# Side-chain swaps in a minibinder against HmuY

The starting design is a helical minibinder of 64 residues, and the modelling finds no settled way for it to sit on its target, the HmuY protein of Sphingobacterium sp. JB170. All structures and effects on binding here are computed judgements of a predicted interface, and none is measured.

Target sequence: MLGTCFFDDLYGQEIKTVNNLEANSEIAYYDLEQGKAVSDENGAWDISFYKTNIALNPGTNGRGQVKAKVLQQAFDKTDKAQTKTGLQTDQGEQLAIPAGSGNGWYEYNMADHTINPIKNHVILVKTRSGKLYKLEILNYYSEKDYSPANYSFRYALLQ

Starting binder sequence: MTRFEQLVEEFIQFRFGGDQPPEDFEQQLRAAIEEVGDNPAQYATLMYMLEYYEEYQRRRRRRR

Predicted structure:
Amino acid sequence: MLGTCFFDDLYGQEIKTVNNLEANSEIAYYDLEQGKAVSDENGAWDISFYKTNIALNPGTNGRGQVKAKVLQQAFDKTDKAQTKTGLQTDQGEQLAIPAGSGNGWYEYNMADHTINPIKNHVILVKTRSGKLYKLEILNYYSEKDYSPANYSFRYALLQ
Amino acid sequence: MTRFEQLVEEFIQFRFGGDQPPEDFEQQLRAAIEEVGDNPAQYATLMYMLEYYEEYQRRRRRRR
């Protein structure tokens, strides 16, 4: 994979997709760099999911803080130049990826009472090690049984 | 932010966000229903939220 991945990463656009990450019953922690879920809250993870909330690793002793922001643009159009400023850590109840319909990653549909990812909202994430990713939520419901908070998303390194 | 928009946000956090419902949520919904005037979409949304909250309360009583 390494040699092939290097050329596939020439444009910084190798896309990883995660499907049906269960986050309704307990917090799901995810390591973007290793591309896997993490069971240890104190372990190596960048973002976490719980119900409708997407949160960031606060780091330890001022190191390894993850930062993020939401951009209103297409995933495919997002590049590194758009990431120079504005990334924030979570600040208590003020999440860097804001909660609330229309504020961050999701919109509540009053007609059918569903939670839907907002089109053309991409999340920039600066990981614990300082790598920058673009991330897009694709679905909030399980593809298998439509259970809520079973996140499907895609992401790519922007370097 | 309007009262209607605030109630919708509180409902989302209650139903989907894992928060407890606001202490006076039923009273606020009923007041908003009386104040909504001729706005069928807002009325329908308010009634849905009230029905959901009432069913939530019924389920809590049965578990006790």
């Amino acid at each position: 994979m390494l040699g092939t991945c290097f050329f596939d990463d020439l444009y910084g656009q190798e896309i990883k997709t995660v499907n049906n990450l269960e986050a309704n019953s307990e917090i799901a922690y995810y390591d973007l760099e290793q591309g896997k879920a993490v069971s240890d809250e104190n372990g190596a993870w960048d973002i976490s999911f719980y119900k409708t909330n997407i949160a960031l690793n606060p780091g330890t002793n001022g190191r390894g803080q993850v930062k993020a922001k939401v951009l209103q643009q297409a995933f495919d159009k997002t590049d590194k130049a758009q990431t120079k400023t504005g990334l924030q850590t979570d600040q208590g109840e003020q999440l860097a990826i804001p909660a609330g319909s229309g504020n961050g990653w999701y919109e509540y549909n009053m007609a059918d009472h569903t939670i839907n990812p907002i089109k053309n909202h991409v999340i920039l994430v600066k990981t614990r090690s300082g790598k920058l990713y673009k991330l897009e939520i694709l679905n909030y419901y399980s593809e298998k049984d439509y259970s809520p908070a079973n996140y499907s998303f895609r992401y790519a390194l922007l370097q | 932010m309007t009262r209607f928009e605030q109630l919708v946000e509180e409902f989302i956090q209650f139903r989907f966000g894992g928060d407890q419902p606001p202490e006076d949520f039923e009273q606020q919904l009923r007041a908003a229903i009386e104040e909504v005037g001729d706005n069928p979409a807002q009325y329908a949304t308010l009634m849905y939220m009230l029905e959901y909250y009432e069913e939530y309360q019924r389920r809590r009583r049965r578990r006790r």

Each variant changes the binder and is compared with the working design, the best so far, which at first is the starting sequence.

## 1. What does Q13E do?

It is predicted to weaken binding and is dropped. Binder Gln13, in helix 1, trades a neutral amide for a negative charge of similar shape. Neither version has a reliable placement on HmuY, so contacts cannot explain the result.

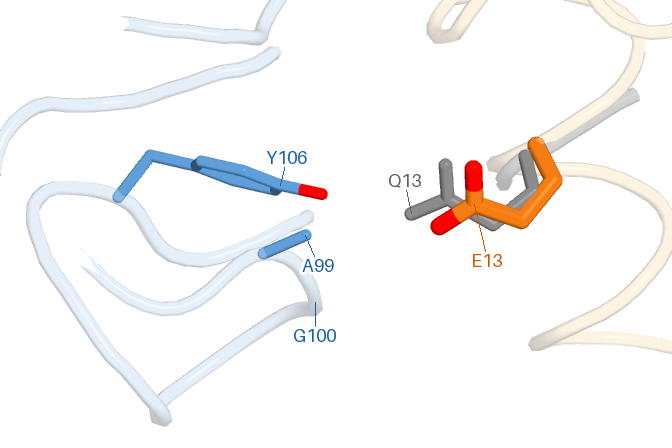
Q13E is shown with the old side chain in gray, the new one in orange, and target Ala99, Gly100 and Tyr106 in blue. Throughout, dashed lines are the polar contacts of just the one model drawn; the description keeps to bonds found in a majority of the models.

## 2. How do F4K, I12Y, Q13N and G18K fare together?

The modelled interface deteriorates, and none is kept. Helix 1 gains a positive charge, a bulky phenol and a shorter amide, while a loop glycine becomes lysine. With the pose unresolved, no single swap can be blamed.

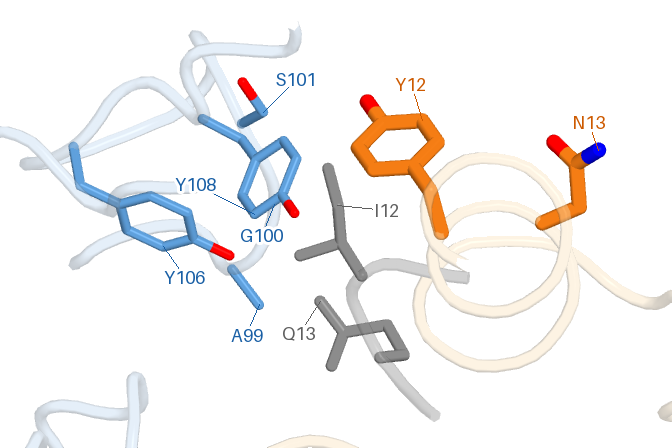
I12Y and Q13N appear with target Gly100, Ser101, Tyr106 and Tyr108.

## 3. What comes of V8P, E9Q, F11K and R15Y?

This set is predicted to be damaging and is discarded. All four lie in helix 1, which proline may distort because it cannot donate a backbone hydrogen bond. That is an inference, with no dependable contacts to support it.

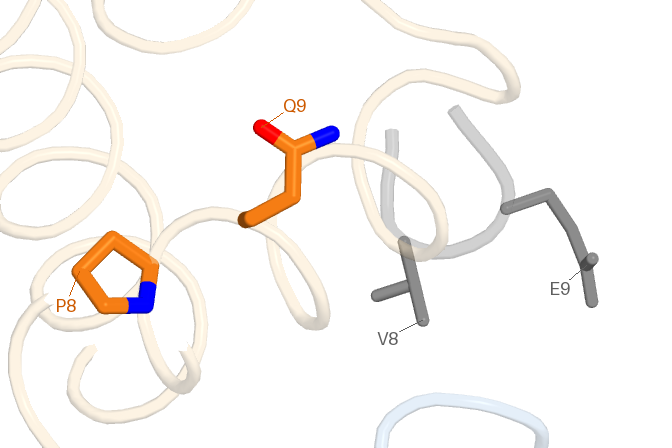
E9Q and V8P are shown with the old binder laid onto the new pose and no target residue close enough to draw.

## 4. What does G17L do?

It gives a poorer predicted binder, so Gly17 stays. Leucine adds a branched hydrocarbon at the end of helix 1, where glycine has no side chain. Where either residue meets the target is uncertain.

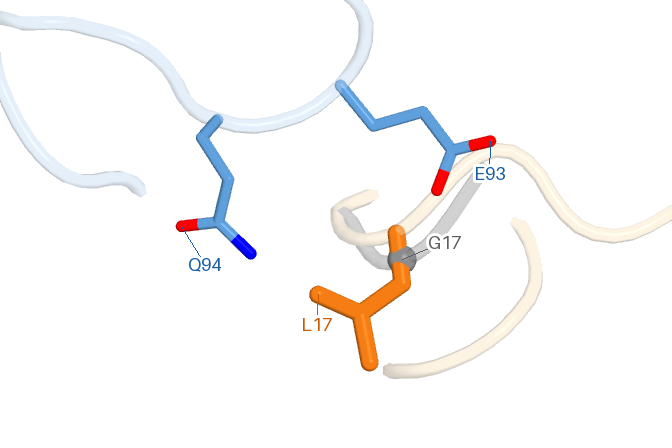
G17L appears with target Glu93 and Gln94, the old binder overlaid on the new pose.

## 5. How does F11I fare?

Binding is predicted to weaken, and the binder keeps Phe11. A flat aromatic ring in helix 1 becomes a smaller, branched side chain. This might disturb the binder's own packing, but there is no trustworthy pose to interpret.

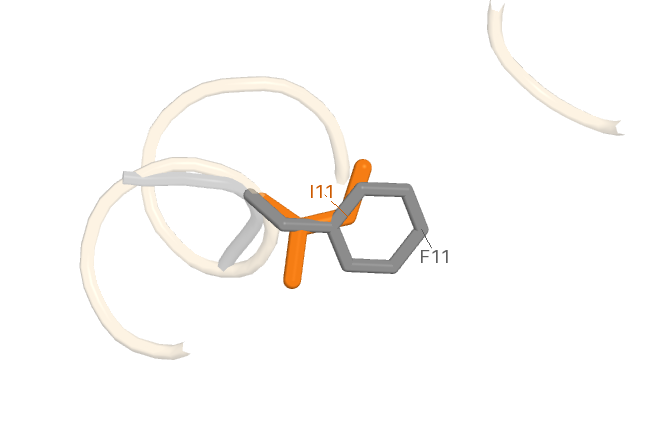
F11I is shown with the old binder overlaid on the new pose and no target residue within drawing range.

## 6. What is the effect of I12M?

The swap is predicted to be damaging and is set aside. Methionine keeps this helix 1 position hydrophobic but is longer and more flexible than isoleucine. The binder's placement is uncertain with either, leaving the cause open.

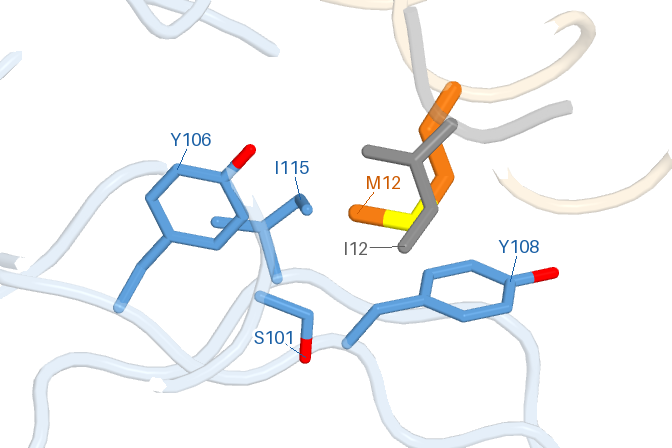
I12M appears with target Ser101, Tyr106, Tyr108 and Ile115.

## 7. What about I12A?

The modelled interface deteriorates, so Ile12 remains. Alanine suits a helix but offers little hydrophobic surface. Since methionine also loses ground, isoleucine's particular shape may matter, although no reliable contacts confirm this.

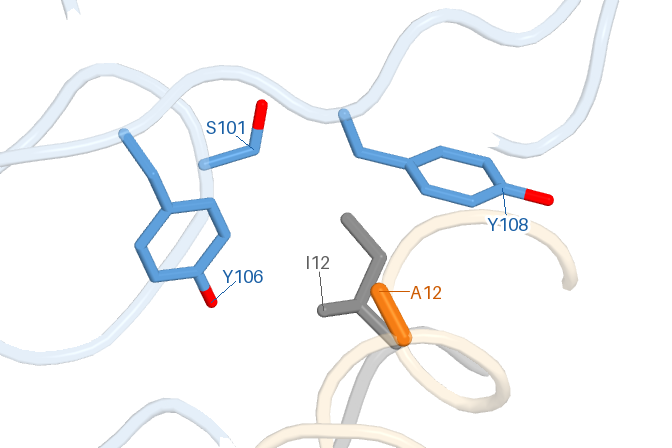
I12A is drawn with target Ser101, Tyr106 and Tyr108.

## 8. What happens with V8I, E9L, R15K and Y48E?

Together they are predicted to weaken binding and are dropped. Helix 1 becomes more hydrophobic and exchanges one positive side chain for another, while an acid replaces an aromatic ring in helix 3. No settled pose emerges to separate these effects.

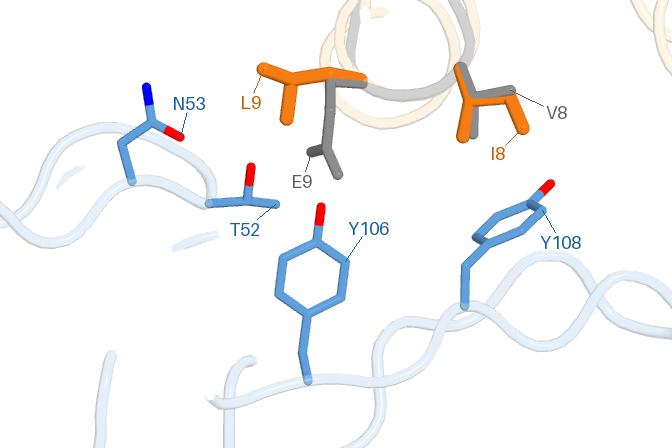
E9L and V8I appear with target Thr52, Asn53, Tyr106 and Tyr108, the old binder laid onto the new pose.

## 9. How do E9R, F11Y, R15Y and F16L fare?

The variant is a poorer predicted binder, and the working design stands. In helix 1, one charge is reversed, another is removed, one ring gains a hydroxyl and another gives way to leucine. The docking is too uncertain to say which matters.

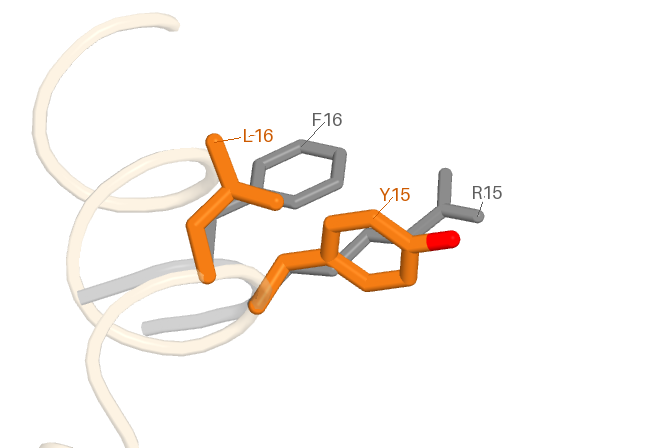
F16L and R15Y are shown with the old binder superimposed on the new pose and no target residue near enough to draw.

## 10. What do E9D, F11I, T45I and Y48Q do together?

They are predicted to be damaging and are not retained. Two helix 1 side chains shrink, while helix 3 trades threonine for a hydrocarbon and tyrosine for an amide. F11I is unfavorable alone and may contribute, but the contacts are unresolved.

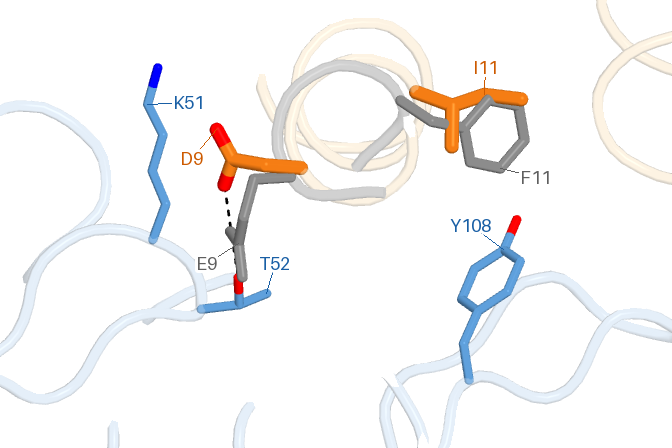
E9D and F11I appear with target Lys51, Thr52 and Tyr108, the old binder overlaid on the new pose.

## 11. What comes of F4Y, F11Q, R15V and F16W?

The modelled interface deteriorates, and the set is discarded. Helix 1 has all its phenylalanines replaced by more polar or larger residues, and it loses a positive charge. Without a credible placement, the result goes unexplained.

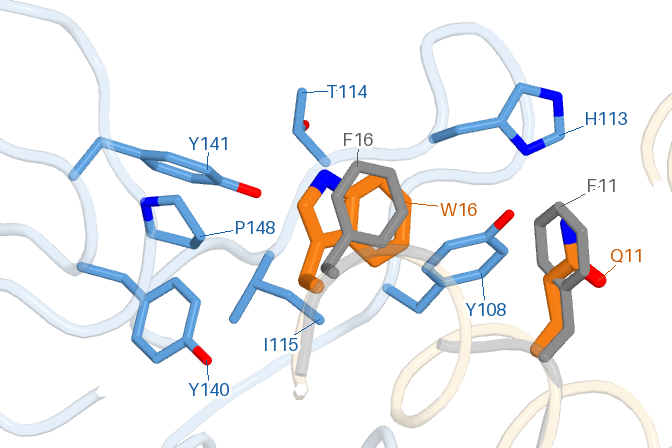
F16W and F11Q are shown with target residues including Tyr108, His113, Ile115 and Tyr140, the old binder laid onto the new pose.

## 12. What is the effect of F4L, F11Y, F16Y and T45I?

Predicted binding weakens, so none carries forward. Helix 1 loses one ring and gains hydroxyls on two others, while helix 3 becomes more hydrophobic. Hydroxyls are costly to bury without a partner, but the pose is too doubtful to show whether that applies.

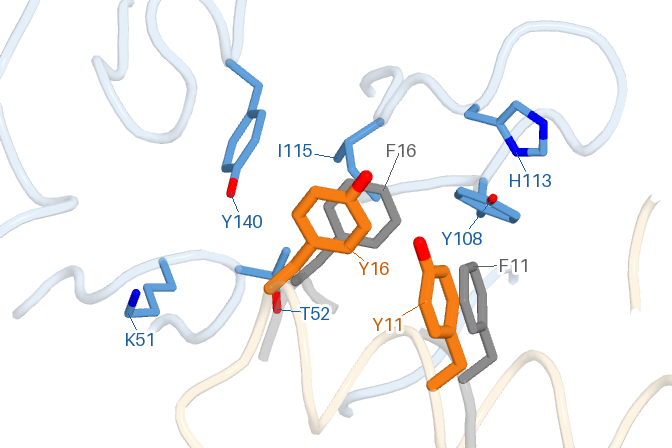
F16Y and F11Y appear with target residues including Lys51, Thr52, Tyr108 and Ile115.

## 13. What does F11L do?

It yields a poorer predicted binder and is dropped. Leucine suits helix 1 better than isoleucine, yet both fall short of binder Phe11. The ring's size or flatness may therefore count, though no firm contact shows why.

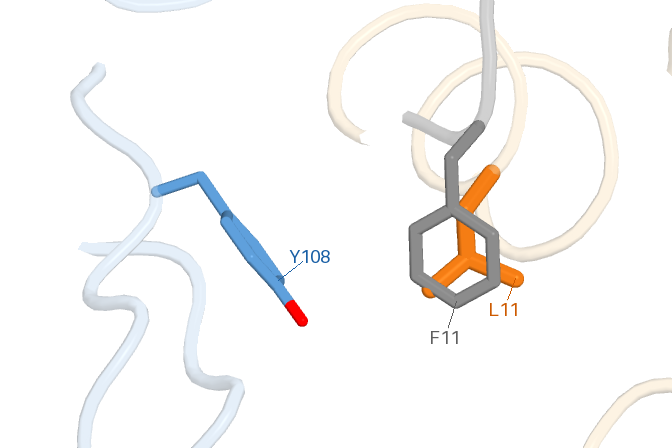
F11L is drawn with target Tyr108.

## 14. How do E9S, F11N, T45V and Y48Q fare?

This combination is predicted to be damaging, leaving the working design unchanged. Amides replace rings in helices 1 and 3, an acid becomes serine, and threonine's hydroxyl becomes a methyl. Lost aromatic surface is a possible cause, but no definite interface is available to check.

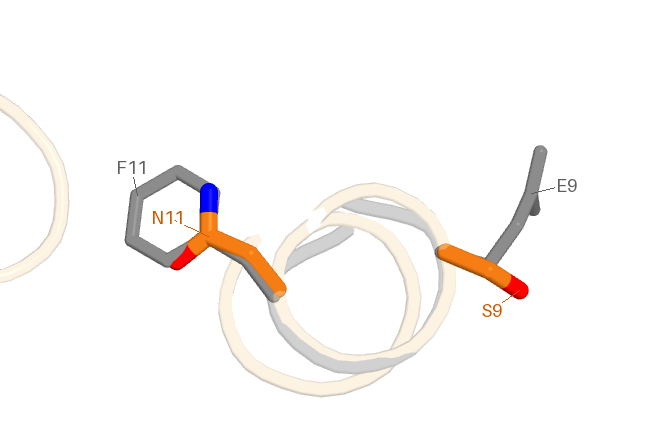
E9S and F11N are shown with the old binder overlaid on the new pose and no target residue in drawing range.

## 15. What happens with F4M, V8L, F16S and Y48T?

The modelled interface deteriorates, and the swaps are set aside. Three rings in helices 1 and 3 give way to flexible or small polar side chains, while valine grows to leucine. The unsettled pose cannot tie the loss to any one of them.

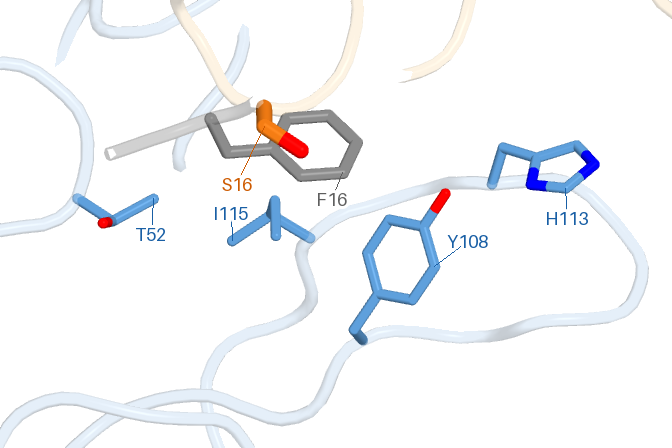
F16S appears with target Thr52, Tyr108, His113 and Ile115.

## 16. What is the effect of Y48M?

It is predicted to weaken binding, so the binder retains Tyr48 in helix 3. Methionine offers hydrophobic surface but lacks tyrosine's rigid ring and hydroxyl. Either feature could matter, and there are no dependable contacts to decide.

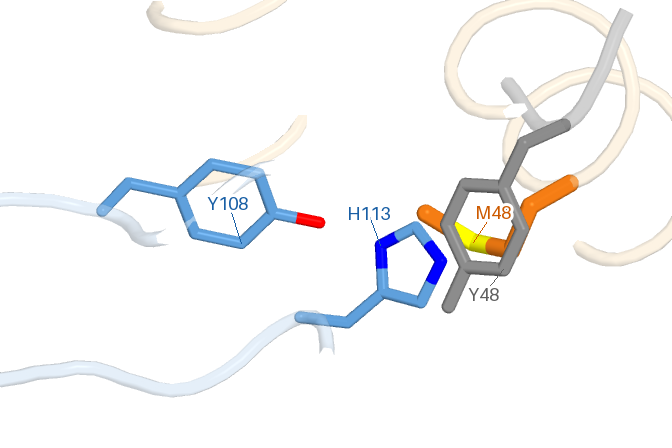
Y48M is drawn with target Tyr108 and His113.

## 17. What does G17N do?

It is predicted to strengthen binding greatly, and this variant becomes the working design. With Gly17 the binder has no settled placement, whereas with Asn17 it takes up a defined one. From the end of helix 1, the new residue rests against target Lys51 and Thr52, and it hydrogen-bonds to both the backbone and the side chain of Thr52.

Asparagine's short amide can donate and accept hydrogen bonds, which suits a target loop offering backbone groups and a threonine hydroxyl. Glycine has no side chain to reach them. Leucine, a poorer predicted binder in variant 4, is similar in size to asparagine, but its side chain cannot hydrogen-bond. The gain therefore seems to come from polar pairing more than from filling space.

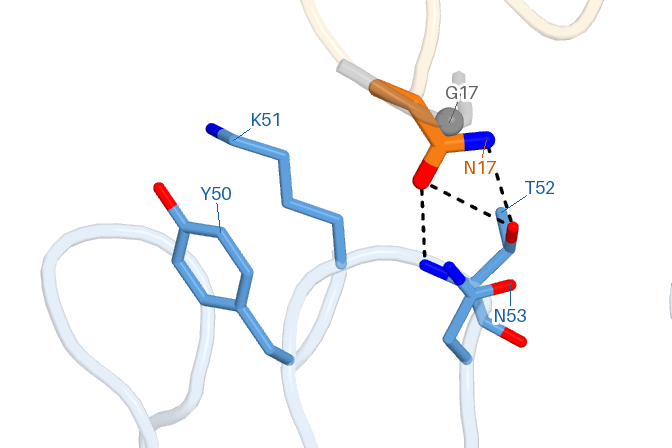
G17N appears with target Tyr50, Lys51, Thr52 and Asn53.

## 18. What comes of R15K, A32Q, I33M and T45H?

The modelled interface improves by a large margin, and all four swaps join Asn17 in the working design. In helix 3, binder Thr45 lies against target Met110. Its replacement, His45, keeps that contact and also presses against target Tyr108 and hydrogen-bonds to it. Histidine's flat ring and polar nitrogens are a plausible match for a patch formed by methionine and tyrosine.

Some contacts are given up. In helix 1, binder Arg15 hydrogen-bonds to the backbone of target His113, whereas the shorter Lys15 only grazes that residue. Binder Val8 also loses its contact with target Met110. Positions 32 and 33, in helix 2, make no consistent contact with the target before or after, so any effect of their swaps is probably indirect. His45 offers the most visible explanation, but no variant isolates it, and the credit belongs to the group.

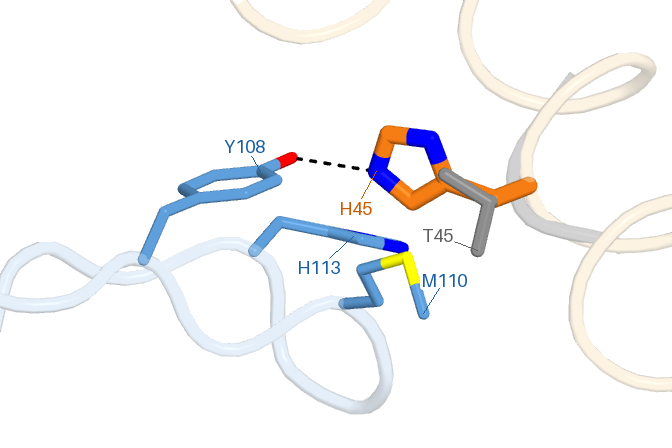
T45H is drawn with target Tyr108, Met110 and His113.

## Which design comes out best?

Variant 18, carrying R15K, G17N, A32Q, I33M and T45H, is a far better predicted binder than the start, and its interface is modelled with confidence.

Final binder sequence: MTRFEQLVEEFIQFKFNGDQPPEDFEQQLRAQMEEVGDNPAQYAHLMYMLEYYEEYQRRRRRRR

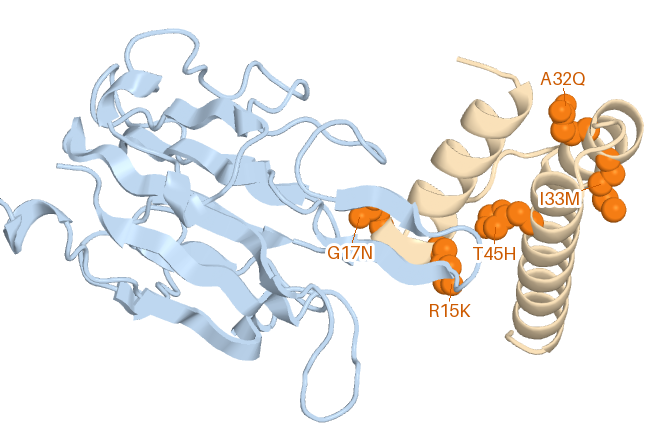
The whole final complex is shown with the target in pale blue, the binder in pale orange and the side chains that differ from the start as orange spheres.

## What does this target want from a binder?

The predictions favor a hydrophobic and aromatic face, built from helices 1 and 3 and supported by hydrogen bonds. Binder Val8, Ile12 and Phe16 gather around Tyr108 on a target strand, with Phe16 also reaching target Thr52 and Ile115. Binder Phe4 leans on target Met110, and binder Tyr48 meets target His113.

Among the polar positions, the clearest preference is for a short amide at binder position 17, paired with the target loop at Lys51 and Thr52. A ring that can hydrogen-bond appears to suit position 45, although that evidence comes from a combined change. Binder Glu9 sits against target Gly100 and hydrogen-bonds to the backbone of Ser101, suggesting a place for a hydrogen-bond acceptor. Positions 4, 8, 9 and 16 are never changed alone, so their preferences rest mainly on the final contacts.

The predictions disfavor leucine or glycine at binder position 17, isoleucine or leucine in place of Phe11, methionine or alanine in place of Ile12, glutamate in place of Gln13, and methionine in place of Tyr48. Most of these cautions come from designs with no settled pose, so they may not all hold in the final complex. Overall, the modelling favors keeping the rings and branched hydrophobic side chains around target Tyr108, Met110 and His113 while giving target Thr52 a compact polar partner.